The target is an HMA domain-containing protein from Bacteroidota, or possibly one domain of it. Its site is mostly helical, with a short loop and a stretch of strand alongside.

Target sequence: MTPIIEIFQTNVDSESIAQTILTEINNLFPELVVNFDLEDCDRILRLVTPSYDFVPKVSAILVDSGYQCEVLPDDISY

Starting antibody Fv: VH: QVQLQQSGAELMNPGASVKISCKSTGYTVAKYFTEWVKQRPGHGLEWMGEIFAKNNNMNHNEKFKGKAIFTADASSNTAYMELSSLTSEDSAVYYCARNTLFLGLGLNYWGQGTLVTVSA VL: DVLMTQTPLSLPVSLGDQASISCRSSQTLKLGGIYNLLEWYLQKPGQSPKLLIYKVSERLSGVPDRVSGSGSGTDFTLKISRVEAEDLGVYYCFQLGLTTNTFGGGTKLEIK

Computed backbone of the complex, before any changes:
Amino acid sequence: MTPIIEIFQTNVDSESIAQTILTEINNLFPELVVNFDLEDCDRILRLVTPSYDFVPKVSAILVDSGYQCEVLPDDISY
Amino acid sequence: QVQLQQSGAELMNPGASVKISCKSTGYTVAKYFTEWVKQRPGHGLEWMGEIFAKNNNMNHNEKFKGKAIFTADASSNTAYMELSSLTSEDSAVYYCARNTLFLGLGLNYWGQGTLVTVSA
Amino acid sequence: DVLMTQTPLSLPVSLGDQASISCRSSQTLKLGGIYNLLEWYLQKPGQSPKLLIYKVSERLSGVPDRVSGSGSGTDFTLKISRVEAEDLGVYYCFQLGLTTNTFGGGTKLEIK
């Protein structure tokens, strides 16, 4: 099984908010590996997932929590 | 205020198609899953499927594949369900609902329902 | 697909009684992962369904603490400790999966 990597541009700019979002994603979907790079100008959320079916669910969680979330077009297979 | 307002009742002939609208206010419809639910008179709730229009992602109850098509229009902030090849089994109230995934809240906002009656 | 079986179909009670409604899934609900959330809804006559309980046991704001949810695995229960008139209607359990969601068949809580 080859994991899928998706990159999201977000507007999350606080470590405490990022941790709340990561905690909620992991509570709902414990098999996902998620982290933020808040030092990146795009406030990147990196998602490692076993299935593309998780991508819209993760996107919806950020939007539901009040933040912007856009899948970046690049596919990073490394 | 989050609200979902559905289109009015429809009286349809067998074999026709009908398109039910679900206009949302207080949030951007394309950025949430919209769930569609069927309820025949005197029967329980039946999940039909969902759409997340931001990613053009749809999931169907297998029973309704080919019967129901889900779309959304960002400019009007409206989700739609189209039912095709109507029969008396399609006579029901149809609901739309917003799925709120944050905190696992689920379907905490519902439309008022749209009655579809298919003549015998 | 996950099937949800509710019992009983009809639950006649007197006001003040305790009521217990069962929901059984055809598969273990993971409550996370490729996983399922479990919720309870109440539908009163002529109204849209309303969410009462999410994540098995969490009450939505405004739901009285006489209404409680519990369970794990395949067996889930909604209890009402002292039934009031506003509790009457049809209760549905609902599982939310990654790609497929399922309602139980419903339980009508009604006066004897």

All structures and binding effects here are computed, and none has been measured. Binder residues are labelled heavy or light and numbered sequentially along each chain; unlabelled residues are the target's. Each mutant is built from and compared with the template, the best design so far.

Q: Heavy Gly104 grazes Glu24 and Leu28, and light Ile34 has no steady contact. Light Tyr35 packs against Leu28 and Pro30 and hydrogen-bonds to the Leu28 backbone. Is heavy G104K + light I34V + light Y35W predicted to weaken or strengthen the grip?

A: Weaken it. No reliable pose emerges, so the cause is unclear, though two larger side chains may crowd Leu28.

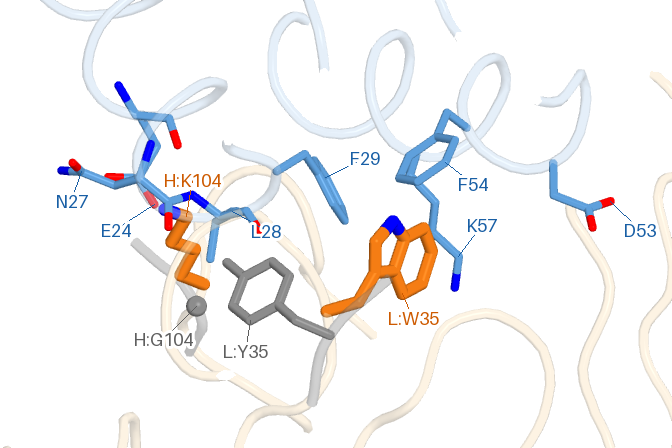
Light Y35W and heavy G104K, overlaid on the template's pose near Glu24 and Leu28, with old side chains gray, new ones orange and target residues blue. Each close-up shows one of several predicted models, with close polar atoms joined by dashes; only those that persist from model to model count as bonds in the text.

Q: Heavy Thr100 brushes Asp64, while light Leu31 makes no lasting contact. Does heavy T100S + light L31K make the binder less effective in the model?

A: Yes, less effective. Its placement is uncertain, and such sparse original contacts offer no explanation.

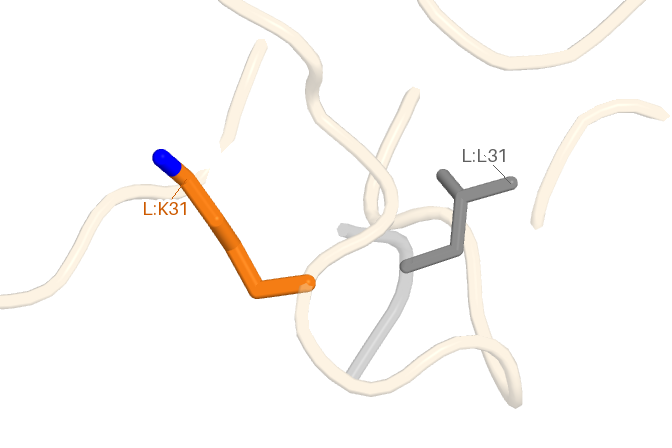
Light L31K on the template's pose, with no target residue close enough to draw.

Q: Heavy Thr100 skims Asp64, and light Gly32 skims Leu28. Predicted gain, loss or no change from heavy T100S + light G32S?

A: Loss. Again there is no dependable pose, and the two swaps cannot be judged separately.

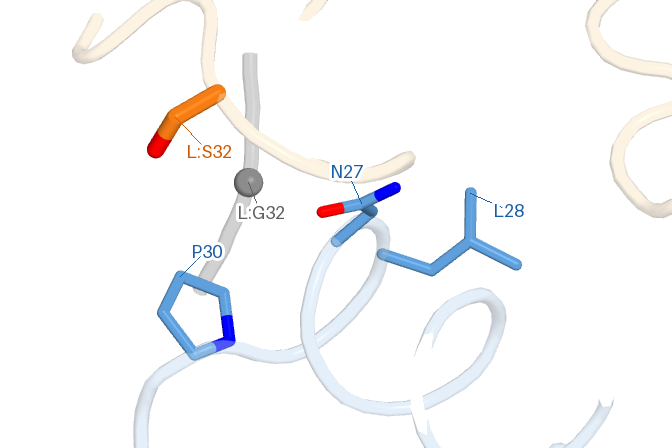
Light G32S beside Asn27, Leu28 and Pro30.

Q: Light Leu98 rests on Asp53 and Phe54, and its backbone hydrogen-bonds to Lys57. Heavy Thr100 just reaches Asp64. Should we expect heavy T100S + light L98I to weaken or strengthen the grip?

A: Weaken it, with the pose unresolved. Suspicion falls on the recurring heavy T100S, but it has not been tried alone.

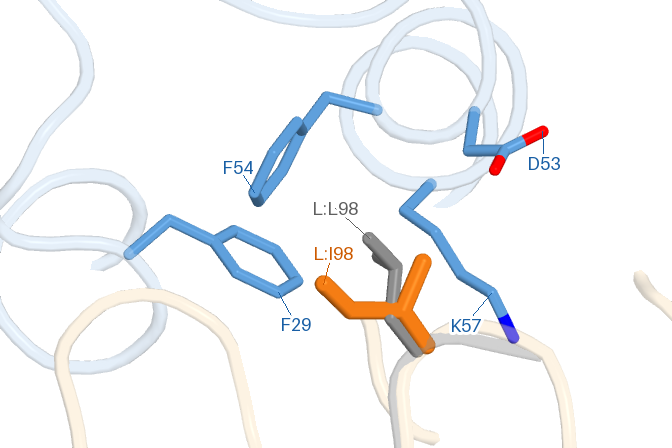
Light L98I on the template's pose, near Phe29, Asp53, Phe54 and Lys57.

Q: Heavy Lys31 packs against Val63, and heavy Asn55 grazes Val55 and Pro56. Does heavy K31D + heavy N55L render the binder less effective, as modelled?

A: No, more effective, and this becomes the template. Heavy Asp31 stays on Val63, while heavy Leu55 settles against Val55, Pro56 and Val71. Leucine plausibly suits that nonpolar patch better than an amide, though the swaps share credit. Heavy Tyr32 gains a hydrogen bond to Asp64, and light Lys55 loses its salt bridge with Glu24.

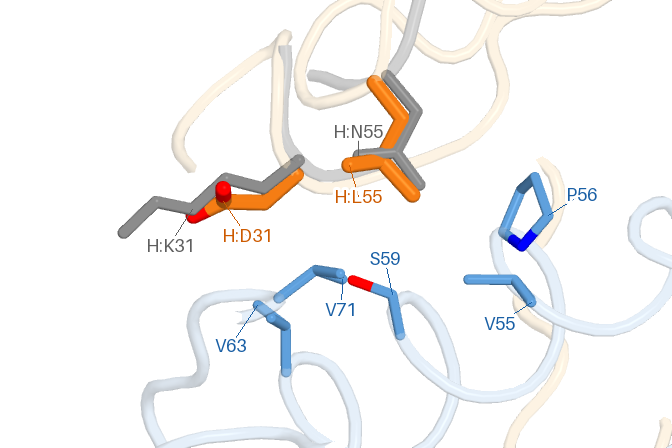
Heavy N55L and K31D with Val55, Pro56, Val63 and Val71.

Q: Light Gly32 and Gly33 lightly touch Pro30 and Glu31, the former also Leu28. Computed gain, loss or no change from light G32V + light G33R?

A: Loss. Light Val32 packs against Leu28, light Arg33 against Pro30 and light Ile34 against Asn27. The added contacts do not explain the result; perhaps the loop needs a glycine's flexibility.

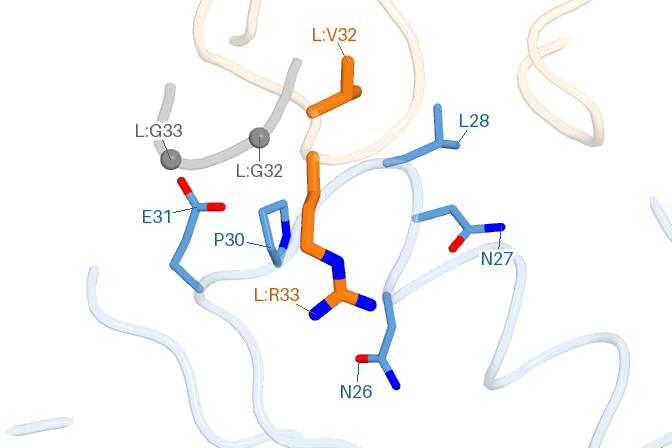
Light G32V and G33R near Asn27, Leu28, Pro30 and Glu31.

Q: Heavy Asp31 lies on Val63, while heavy Ala30 and light Leu31 lack steady contacts. Is heavy A30T + heavy D31N + light L31N predicted to weaken or strengthen the grip?

A: Strengthen it, so all three swaps enter the template. Heavy Asn31 keeps Val63, the other two remain unengaged, and heavy Tyr32 loses its hydrogen bond to Asp64. The contacts leave the gain unexplained, although removing a negative charge near Asp64 could help.

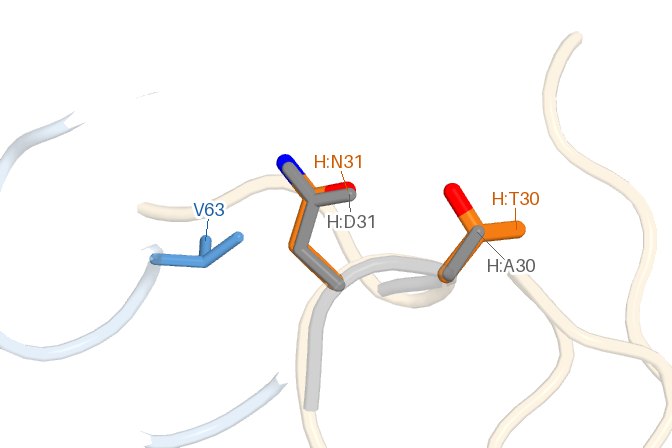
Heavy D31N and A30T near Val63.

Q: Heavy Asn31 packs against Val63, and light Gly32 brushes Leu28. Does heavy N31T + light G32E lower predicted effectiveness?

A: Yes. Heavy Thr31 holds Val63, but light Glu32 finds no steady partner. Heavy Tyr32 regains its bond to Asp64, while heavy Phe33 loses packing with Ala60 and heavy Lys54 with Cys69, suggesting a less snug fit.

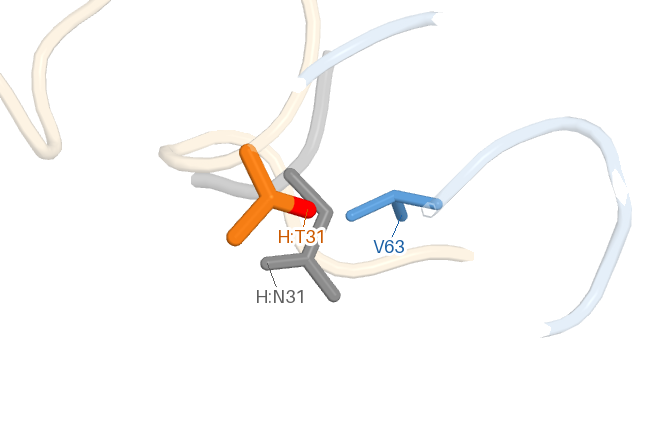
Heavy N31T beside Val63.

Q: Heavy Leu101, in CDR-H3, packs against Lys57 and bonds to Asp64 through its backbone. Light Gly32 grazes Leu28. Light Leu98 covers Asp53 and Phe54, with a backbone bond to Lys57. Predicted gain, loss or no change from heavy L101W + light G32S + light L98I?

A: Gain, giving a new template. Heavy Trp101 keeps the old contacts and adds Phe29 and Ala60, its broad ring probably filling space that leucine leaves open. Light Ile98 also adds Phe29, light Ser32 meets Pro30, and heavy Lys54 reaches Val63. Both light swaps appeared in earlier losses, so context evidently matters.

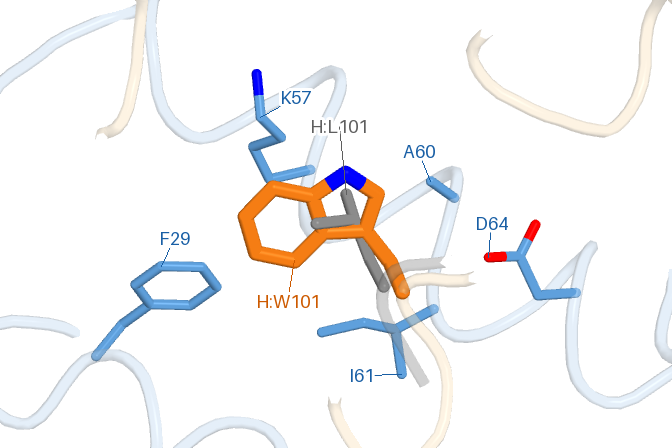
Heavy L101W among Phe29, Lys57, Ala60, Ile61 and Asp64.

Q: Heavy Thr100 skims Asp64, and light Glu58 has no steady contact. In the model, does heavy T100S + light E58D weaken or strengthen the grip?

A: Neither; it is essentially unchanged, and the template stays. These conservative swaps leave the contacts as they were. Heavy Ser100 therefore seems tolerable here, despite its earlier record.

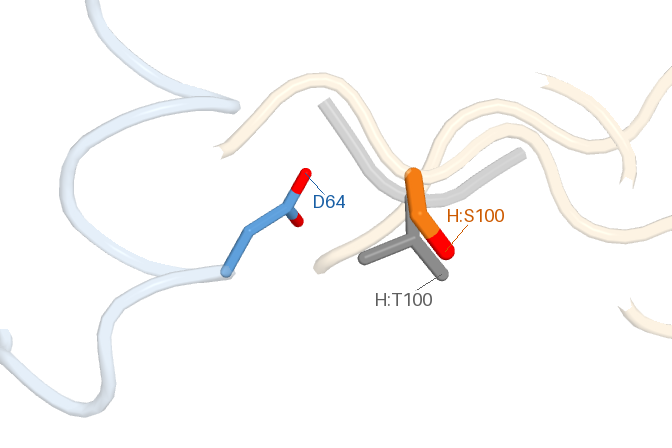
Heavy T100S beside Asp64.

Q: Heavy Phe52 spans Pro56, Ser59 and Ala60, heavy Thr100 grazes Asp64, and light Tyr35 lies on Asn27 and Leu28. Is heavy F52L + heavy T100R + light Y35D expected to make the binder less effective?

A: Yes, far less. Heavy Leu52 retains only Pro56, and light Asp35 disengages. Heavy Arg100 packs against Asp64, but losing two aromatic faces likely outweighs that.

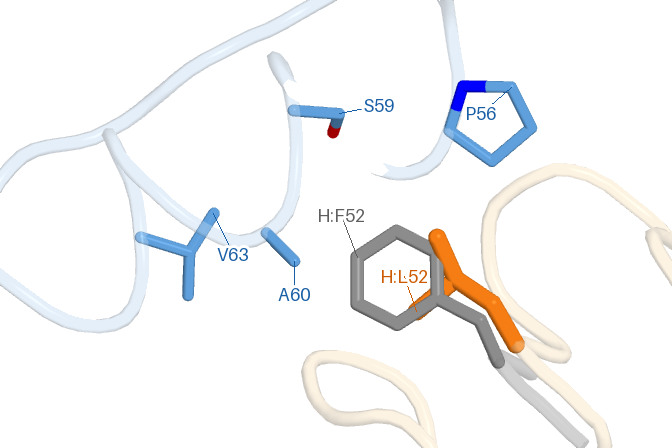
Heavy F52L with Pro56, Ser59, Ala60 and Val63.

Q: Heavy Trp101 contacts Phe29, Lys57 and Ala60, with a backbone bond to Asp64. Heavy Thr100 brushes Asp64, and light Asn101 has no regular partner. Modelled gain, loss or no change from heavy T100S + heavy W101L + light N101S?

A: Loss. Heavy Leu101 keeps Lys57 and the backbone bond but gives up Phe29 and Ala60. Contacts at the two new serine positions are unchanged, which points toward the tryptophan without isolating it.

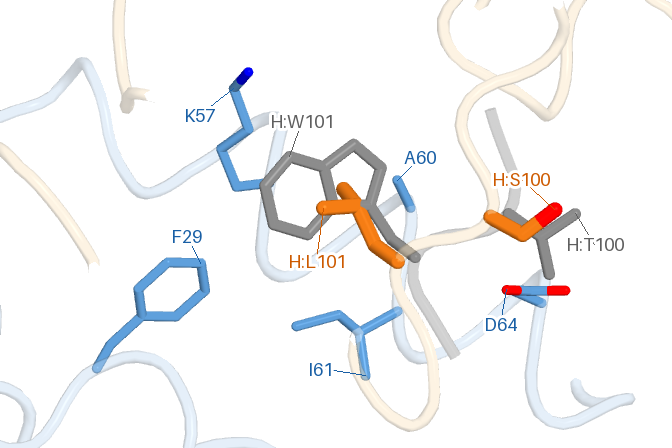
Heavy W101L and T100S near Phe29, Lys57, Ala60 and Asp64.

Q: Heavy Phe33 covers Pro56, Lys57 and Ala60. Heavy Phe102 packs against Asp64 and Ser65, its backbone bonding to Asp64. Light Tyr35 covers Asn27 and Leu28. Is heavy F33M + heavy F102L + light Y35L predicted to weaken or strengthen the grip?

A: Weaken it greatly. Heavy Met33 only grazes Lys57, and light Leu35 only Leu28. Heavy Leu102 touches Glu24 and Asp64 but loses Ser65 and the backbone bond. Asp64 gains a hydrogen bond from heavy Tyr32 and a salt bridge with heavy Arg98, apparently too little to replace three flat rings.

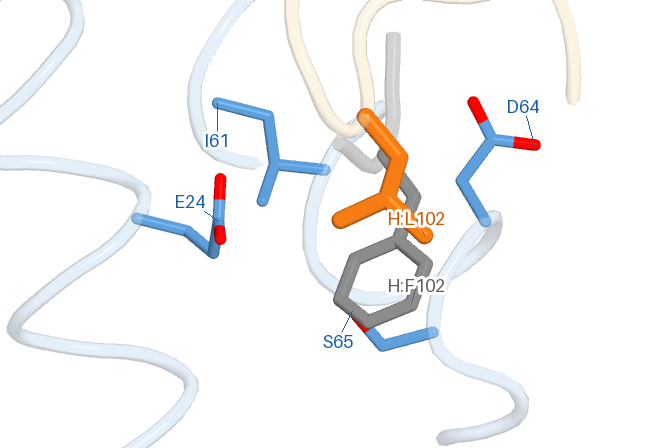
Heavy F102L near Glu24, Ile61, Asp64 and Ser65.

Q: Heavy Phe33 and Phe52 together cover Pro56, Lys57, Ser59 and Ala60, and the heavy Leu103 backbone bonds to Glu24. Does heavy F33L + heavy F52I + heavy L103F reduce computed effectiveness?

A: Yes, sharply, and no trustworthy pose remains. The smaller side chains at heavy 33 and 52 may cover the helix poorly, so being nonpolar is probably not enough.

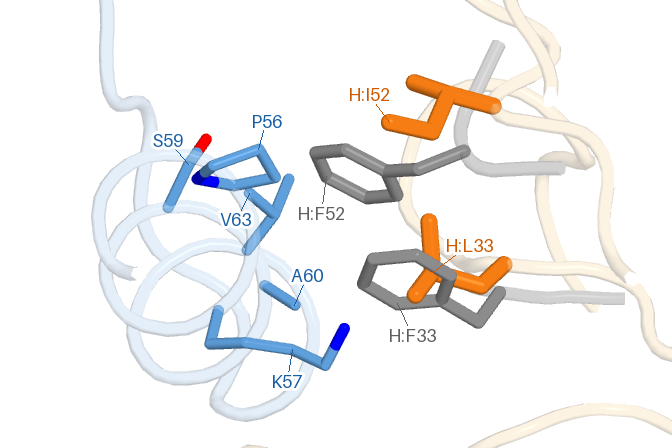
Heavy F52I and F33L on the template's pose, near Pro56, Lys57, Ser59 and Ala60.

Q: Heavy Lys54 touches Val63, hydrogen-bonds to the Cys69 backbone and forms a salt bridge with Glu70. Heavy Asn57 rests on Pro56, and heavy Phe102 on Asp64 and Ser65. Predicted gain, loss or no change from heavy K54N + heavy N57F + heavy F102G?

A: A large loss. Heavy Asn54 loses every steady contact, presumably lacking lysine's reach and charge. Heavy Gly102 keeps only the backbone bond to Asp64. Heavy Phe57 adds Asp53, but heavy Asn31, Tyr32 and Phe33 all shed packing.

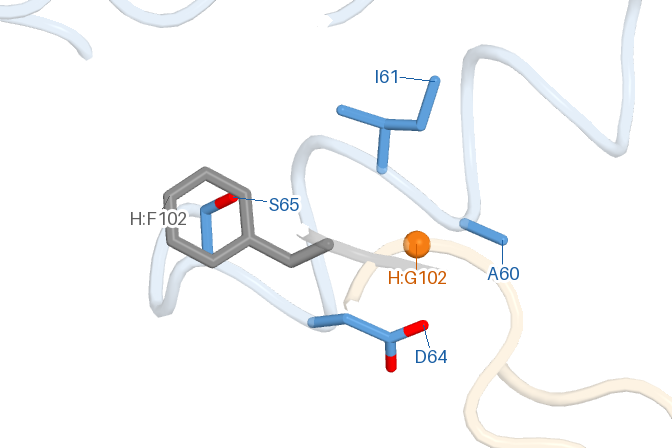
Heavy F102G near Ala60, Ile61, Asp64 and Ser65.

Q: Heavy Asn57 packs against Pro56, light Asn31 skims Leu28 and Pro30, and light Tyr35 rests on Asn27 and Leu28. Should we expect heavy N57S + light N31T + light Y35K to weaken or strengthen the grip?

A: Weaken it markedly. Heavy Ser57 keeps Pro56, but both light positions disengage, and heavy Leu103 trades its backbone bond to Glu24 for packing. A flexible, charged lysine is probably a poor cover for Leu28.

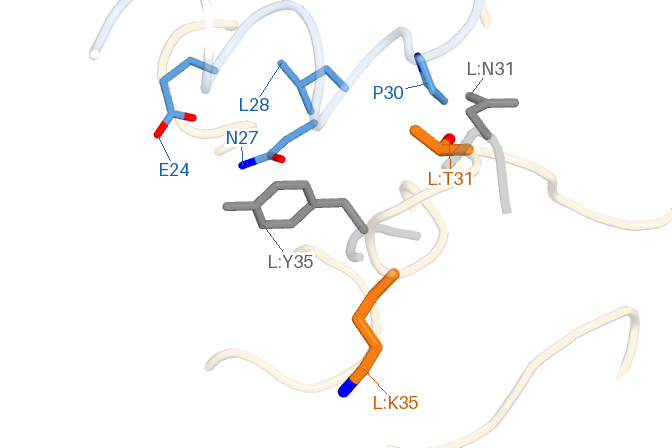
Light Y35K and N31T near Glu24, Asn27, Leu28 and Pro30.

Q: Heavy Phe52 lies across Pro56, Ser59 and Ala60, light Ser32 meets Pro30, and light Ile34 meets Asn27. Does heavy F52L + light S32I + light I34F make the binder less effective in the model?

A: Yes, much less. With the pose unresolved, the cause is uncertain; the missing heavy-chain ring and a bulkier light-chain loop could both contribute.

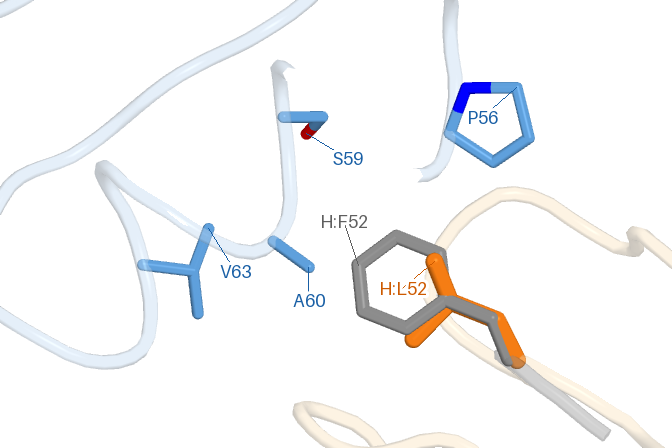
Heavy F52L beside Pro56, Ser59, Ala60 and Val63.

Q: Heavy Phe52 packs against Pro56, Ser59 and Ala60, and heavy Leu103 bonds to Glu24 through its backbone. Computed gain, loss or no change from heavy F52L + heavy L103R?

A: A steep loss. Heavy Leu52 again holds only Pro56. Heavy Arg103 loses the backbone bond and merely brushes Glu24, despite their opposite charges. Every mutant lacking heavy Phe52 fares far worse, suggesting that the ring matters, although it is never swapped alone.

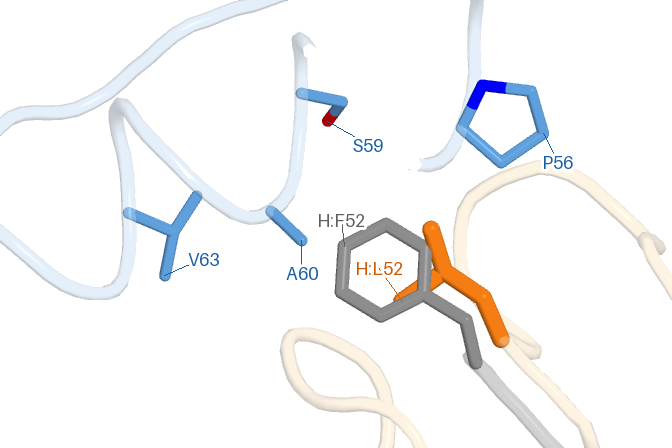
Heavy F52L near Pro56, Ser59 and Ala60.

The best design carries heavy A30T + K31N + N55L + L101W and light L31N + G32S + L98I. It is predicted to bind far better than the start, with moderate confidence in the interface.

Final sequence: VH: QVQLQQSGAELMNPGASVKISCKSTGYTVTNYFTEWVKQRPGHGLEWMGEIFAKLNNMNHNEKFKGKAIFTADASSNTAYMELSSLTSEDSAVYYCARNTWFLGLGLNYWGQGTLVTVSA VL: DVLMTQTPLSLPVSLGDQASISCRSSQTLKNSGIYNLLEWYLQKPGQSPKLLIYKVSERLSGVPDRVSGSGSGTDFTLKISRVEAEDLGVYYCFQLGITTNTFGGGTKLEIK

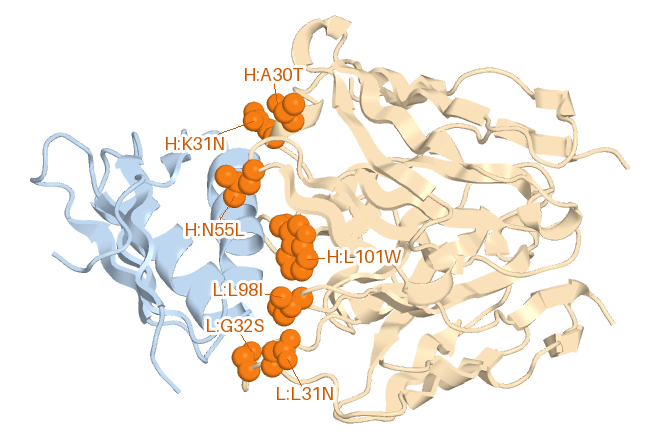
The final complex, with the target pale blue, the binder pale orange and side chains changed from the start as orange spheres.

The predictions favor aromatic cover: heavy Phe33 and Phe52 over the helix around Pro56 and Ala60, heavy Trp101 reaching Phe29, heavy Phe102 on Asp64 and Ser65, and light Tyr35 on Asn27 and Leu28. Aliphatic side chains suit heavy 55, against Val55 and Val71, and light 98, against Phe29 and Phe54. The favored design also pairs heavy Lys54 with Glu70 and heavy Glu50 with Lys57, and keeps CDR-H3 backbone bonds to Asp64 and Glu24. Since the swaps come in groups, each preference is an inference. On that basis, avoid shrinking the rings, shortening heavy Lys54, putting charge at light 35, or adding bulk at light 32 and 33.